Target, the ribonuclease P protein component from the Parcubacteria group: MLPKAKRLTTKDFKQFQRTFFVHTPRLTLRCIRVPVGKEKFAVIVSASTYKKAVDRNLLRRRMYHIIAKHPFQPQKTLTVTLKKGALDITFKELEQEFLMAVKQAVRRL

Starting design, a 64-residue minibinder: DEEVLRQYAEAFRQNRRNVRLFVRLVRRYLEGGSGEDADKLRAGLRQLTRDRRELIRDFREFLQ

Backbone model:
Amino acid sequence: MLPKAKRLTTKDFKQFQRTFFVHTPRLTLRCIRVPVGKEKFAVIVSASTYKKAVDRNLLRRRMYHIIAKHPFQPQKTLTVTLKKGALDITFKELEQEFLMAVKQAVRRL
Amino acid sequence: DEEVLRQYAEAFRQNRRNVRLFVRLVRRYLEGGSGEDADKLRAGLRQLTRDRRELIRDFREFLQ
């Protein structure tokens, strides 16, 4: 029997950072598994996709409002990148796309 | 767009780092590992394989 220091443990695999993506018509959700306490959320609205700063700021405000309304996702860092067409749908429709993307992300764990 | 592509590049680089870590764990096993340690390595390999397959699938969807 090997000394305890040489055996493989679950800690040896904790350094494996998993990343995956969920795509919807108006957004891409990147999900990264992270340790407890490192969770965060980011919204990306690219100037190449939305030329007007007012449009970018509106989309960011909508997304952070959606995030604030919905359950915290432990051990995950989520990045939402808004695609073309996100201003062409209602706030509620955008919220539903986000919720579906998060549900898929949770299931893939 | 360029931002999502950058995010994929980061994800594939991280997957490559995970593979390098796995190789180090294999080397530790070869120094005197047991059957229980071998089972853990097999599970780790399955996880790495699944992670890479999912990244490729997600990327293919993005390109369409």

All structures and effects on binding described here were computed, not measured.

## Trial 1: Y8W + F22T + K40L

Against the starting design, the first template, Y8W + F22T + K40L was predicted to diminish binding sharply. Binder Y8 had hydrogen-bonded to target H23, F22 had packed against target F16, and K40 had hydrogen-bonded to the backbone of target L8. The variant had no reliable pose, and the loss could not be assigned to one substitution.

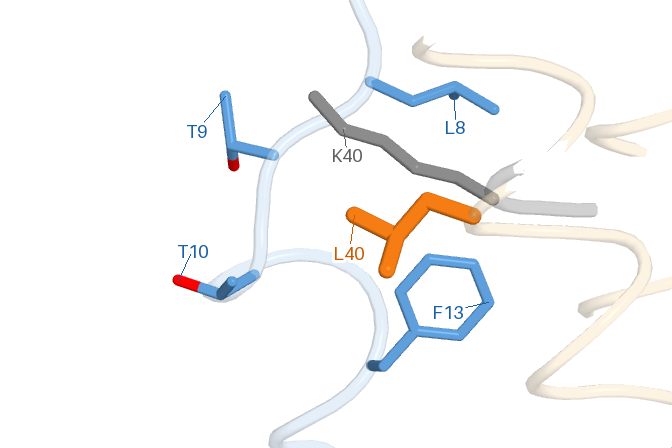
K40L laid onto the template's pose near target L8 and F13, with the old side chain gray, the new one orange and target residues blue. In every panel, a dashed line is a polar contact in that particular model; the text counts only contacts that most of the models share.

## Trial 2: L21I + D51E + D58S

L21I + D51E + D58S was predicted to be beneficial and became the template. Binder I21 still packed against target Q15 and F16, while E51 touched target R18 without the former salt bridge. Binder S58 kept a backbone hydrogen bond to target H23 but lost contact with F21 and R108. These contacts did not explain the gain.

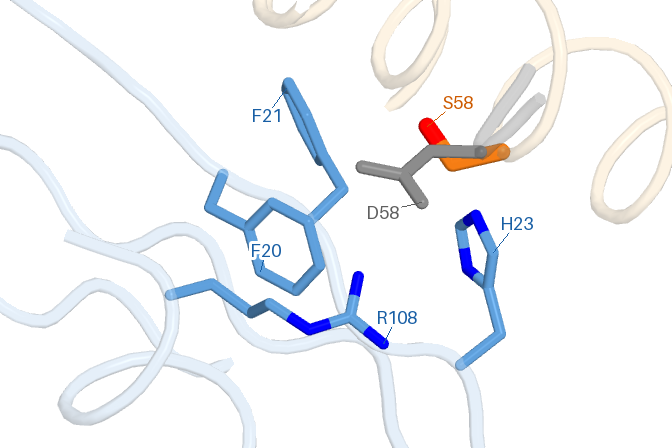
D58S with target F20, F21, H23 and R108.

## Trial 3: F22L

The predicted effect of F22L was deleterious. Leucine still packed against target F16, perhaps less well than the aromatic ring had. Elsewhere, binder R28 lost a hydrogen bond to the backbone of target R7 as other contacts shifted, leaving the cause uncertain.

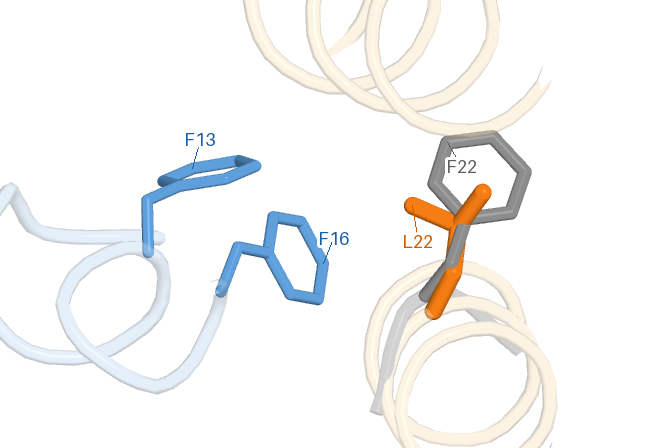
F22L beside target F13 and F16.

## Trial 4: V4Q + D37V + E61L

V4Q + D37V + E61L was predicted to be strongly deleterious. In the template, binder V4 sat against target T28 and T81, D37 against target L8, and E61 against target H23. The variant could not be placed reliably, though glutamine may have been too long and polar for the valine's site.

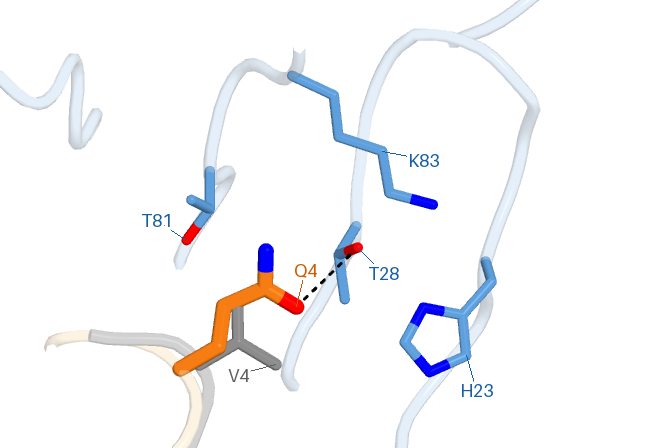
V4Q near target H23, T28 and T81.

## Trial 5: R60P

R60P was predicted to diminish binding greatly, and no dependable pose emerged. Binder R60 had made no consistent contact with the target. Proline lacks a backbone amide hydrogen, so it probably disrupted helix 2 near the residues that met target H23.

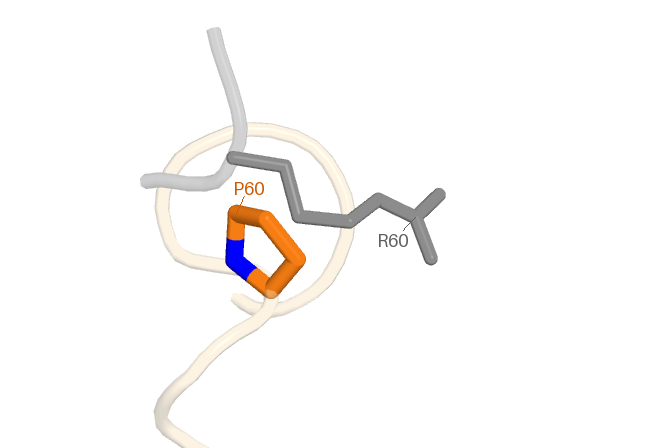
R60P laid onto the template's pose, with no target residue close enough to draw.

## Trial 6: A11M + L55D + E61A

A large drop in binding was predicted for A11M + L55D + E61A. Binder A11 and L55 had both packed against target F21, and E61 against target H23. Methionine may have crowded F21, or aspartate put a charge against its ring, but the variant's placement was too uncertain to tell.

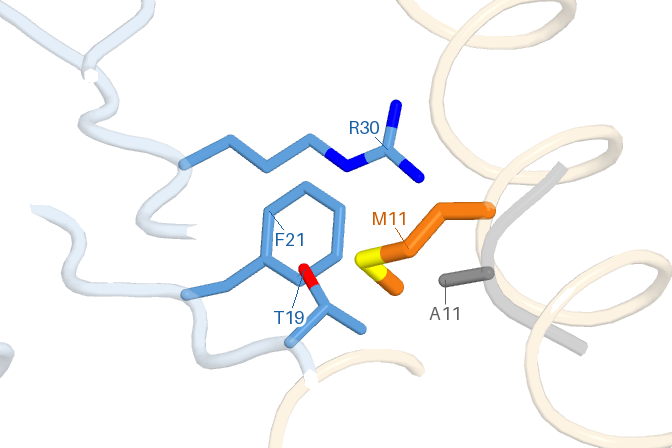
A11M laid onto the template's pose near target T19, F21 and R30.

## Trial 7: Y8H

On its own, Y8H was predicted to be highly deleterious. Binder Y8, in helix 1, had packed against target F21 and H23 and hydrogen-bonded to H23. Histidine gave no trustworthy pose, suggesting that a smaller, more polar ring could not replace tyrosine's reach and packing surface.

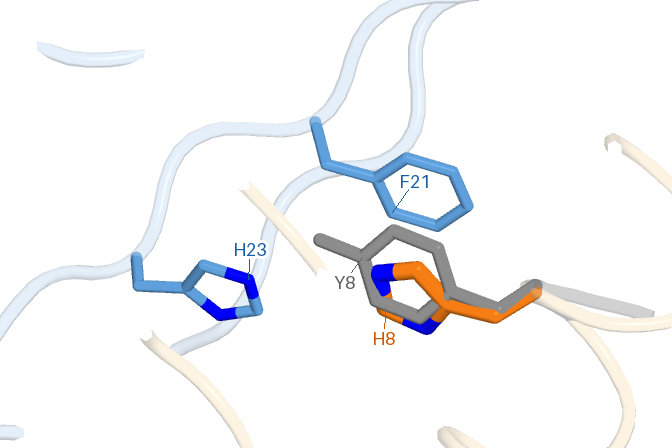
Y8H with target F21 and H23.

## Trial 8: Q7S + Y8L + G44L

Q7S + Y8L + G44L was predicted to diminish binding severely. Serine lost binder Q7's hydrogen bond to target T81 and only grazed target R30, I44 and T79. Leucine at binder position 8 made no lasting contact, and binder V4 left target T28 and T81. Binder L44 did pack against target F13 and F16, but the losses along helix 1 apparently outweighed any benefit.

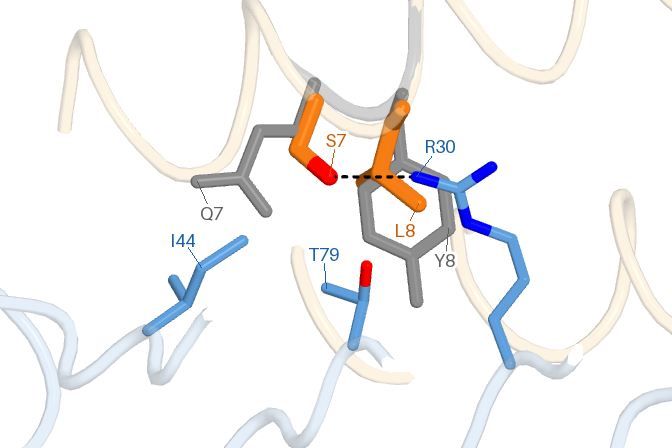
Q7S + Y8L near target R30, I44 and T79, with the old binder laid onto the new pose.

## Trial 9: Q14S + F22L + Q47M

Predicted to boost binding, Q14S + F22L + Q47M became the template. Binder Q47 had packed against target R18, and methionine reached target F16 as well. Binder S14 only brushed target Q17, and L22 only brushed target F13 and F16. Since F22L alone had been unfavorable, methionine's hydrophobic contact was a plausible source of the gain, though it was never tested separately.

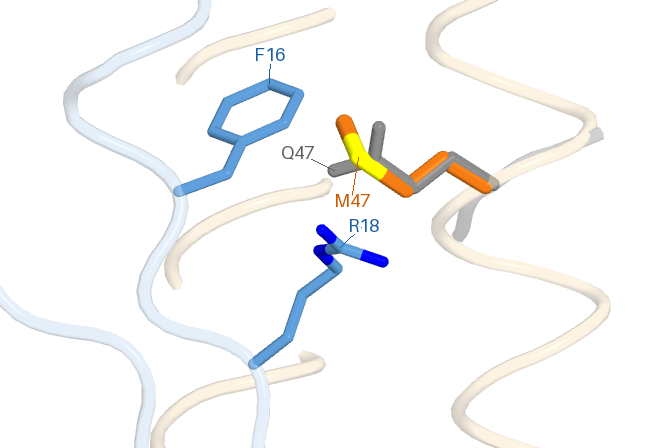
Q47M beside target F16 and R18.

## Trial 10: E3D

E3D was predicted to be neutral, and the template kept glutamate. Both residues packed against target I44, suggesting that this site near the binder's N-terminus tolerated a shorter acidic side chain.

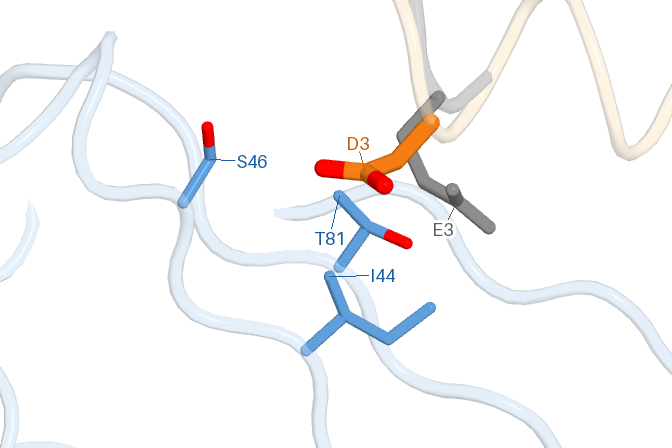
E3D with target I44, S46 and T81.

## Trial 11: Q7W + Y8G + L55Q

For Q7W + Y8G + L55Q, the prediction was strongly deleterious. Binder Q7, Y8 and L55 had all packed against target F21, and the variant found no convincing pose. Tryptophan added bulk, glycine removed a ring and favored helix fraying, and glutamine made a hydrophobic contact polar. Any of these could have contributed.

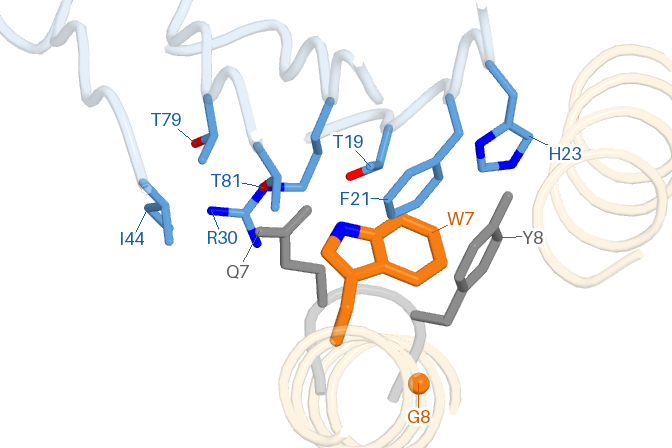
Q7W + Y8G laid onto the template's pose near target F21, H23, R30 and T81.

## Trial 12: S58F + E61T + F62L

S58F + E61T + F62L was predicted to diminish binding markedly. Binder F58 packed against target H23, but the backbone hydrogen bond from that position disappeared, and T61 and L62 lost their predecessors' contacts with H23. One new ring apparently could not replace the original arrangement at the end of helix 2.

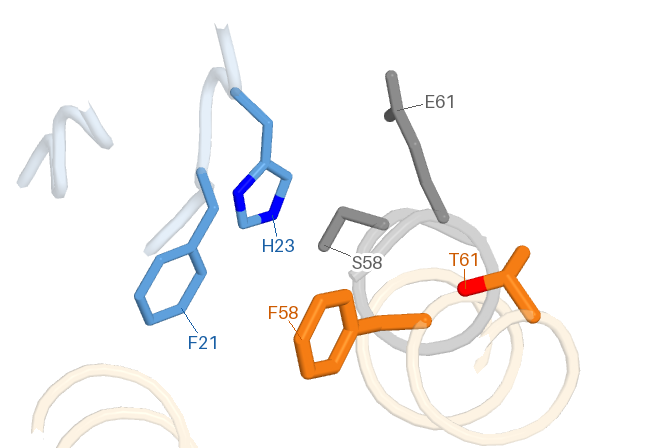
S58F + E61T beside target F21 and H23.

## Trial 13: R28V + S58F + F62R

A strongly deleterious effect was predicted for R28V + S58F + F62R. Binder R28 had touched target K6 and formed a salt bridge with target D12, which valine could not make. Binder S58 and F62 had both met target H23. With no reliable pose, either site could have been responsible.

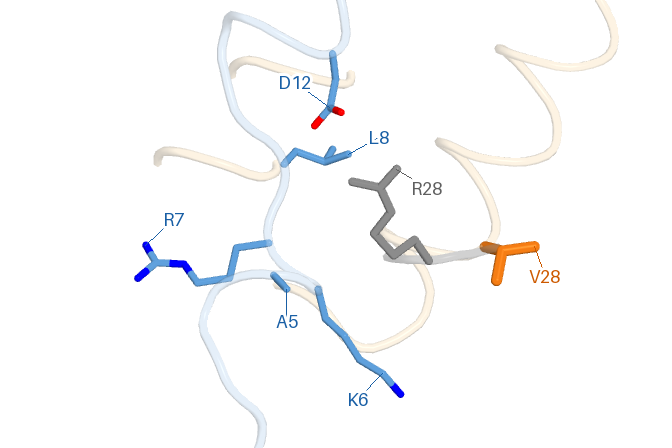
R28V laid onto the template's pose near target K6, R7, L8 and D12.

## Trial 14: Q7F + R28W + M47Q

Q7F + R28W + M47Q was predicted to be very deleterious. Phenylalanine could not reproduce binder Q7's hydrogen bond to target T81, nor tryptophan R28's salt bridge to target D12. Reverting binder M47 probably also gave up its contact with target F16, though the pose was too doubtful to check.

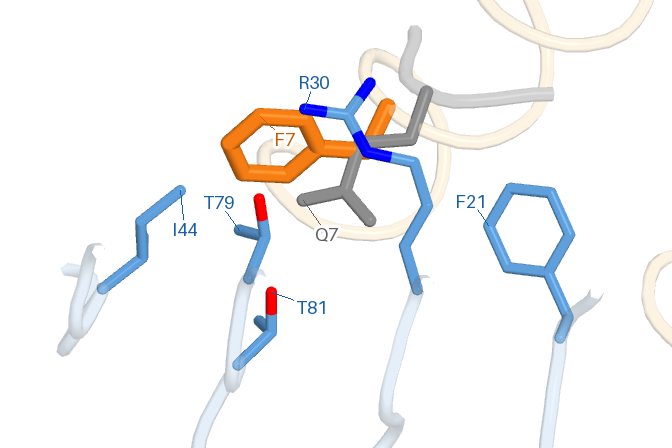
Q7F laid onto the template's pose near target F21, R30 and T81.

## Trial 15: L25F

L25F was predicted to diminish binding steeply. Binder L25 had packed against target L8, D12 and F13, whereas phenylalanine kept only the first two. Distant binder S58 and E61 also lost their contacts with target H23, so the larger ring may have shifted the whole binder.

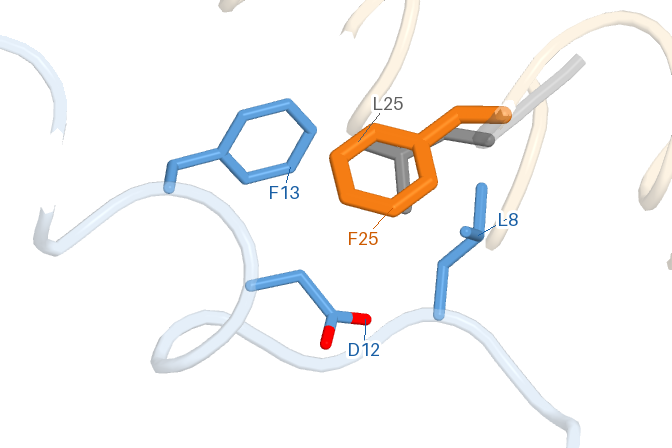
L25F with target L8, D12 and F13.

## Trial 16: G44A

G44A was predicted to be beneficial and was carried into the template. Binder G44, in helix 2, had only skimmed target F13, while alanine packed against target F16. Binder L41 gained contact with target F13, and R28 with target L8 and the backbone of R7. The methyl group probably filled a small gap and may also have steadied the helix.

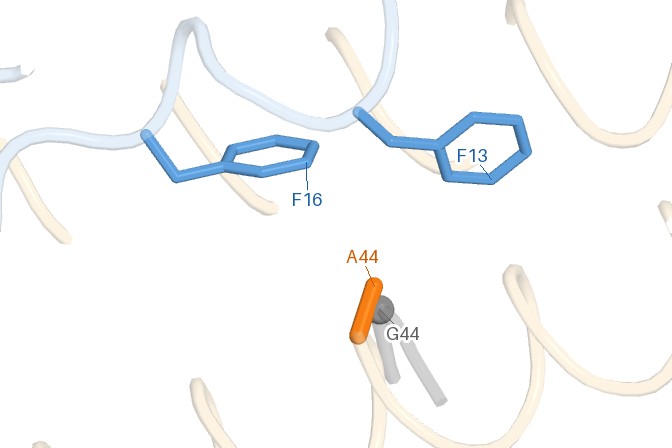
G44A beside target F13 and F16.

## Trial 17: V4I + R28K + L55A

V4I + R28K + L55A was predicted to diminish binding heavily and left no credible pose. Isoleucine added bulk where binder V4 had met target T28 and T81, and alanine shortened L55's reach toward target F21. Lysine kept binder R28's charge but perhaps could not engage both target D12 and the R7 backbone. Their separate effects remained unknown.

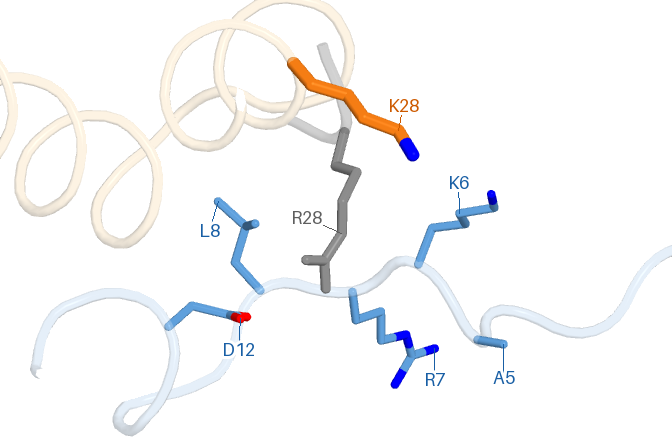
R28K laid onto the template's pose near target R7, L8 and D12.

## The final design

The best design came from trial 16 and carried Q14S + L21I + F22L + G44A + Q47M + D51E + D58S. It had a confidently modelled interface and was predicted to bind far better than the start.

Final sequence: DEEVLRQYAEAFRSNRRNVRILVRLVRRYLEGGSGEDADKLRAALRMLTRERRELIRSFREFLQ

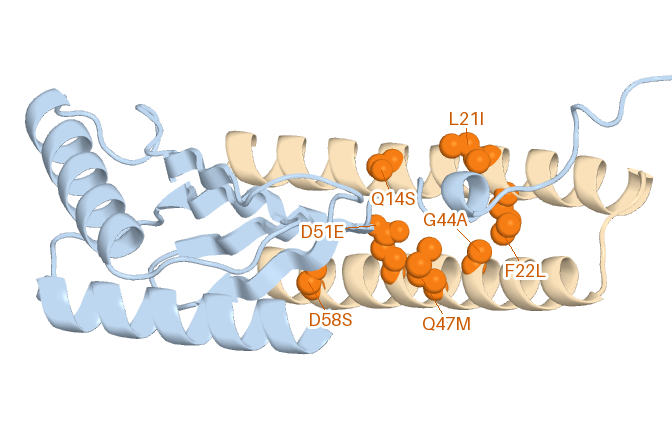
The final complex, with the target pale blue, the binder pale orange and side chains that differ from the start as orange spheres.

## What the target wants

Around target F21 and H23, the predictions favored tyrosine at binder position 8, for both packing and a hydrogen bond. Hydrophobic A11, L55 and F62 completed that patch of the binder, with a small serine at 58. Nearby, compact binder V4 met target T28 and T81, and polar Q7 hydrogen-bonded to T81. Apart from Y8, these positions were changed only in combinations, so their preferences were less certain.

Around target L8, F13 and F16, the predictions favored close-fitting hydrophobic side chains on the binder: leucine at 25, alanine at 44 and probably methionine at 47. Binder R28 bordered this patch and paired with target D12; every variant replacing it fared poorly, though each carried other substitutions. Binder position 3 accepted either acidic residue.

The predictions argued against replacing binder Y8, putting a bulky ring at position 25, stripping the contacts around target H23, or placing proline in helix 2, even at a position that did not touch the target.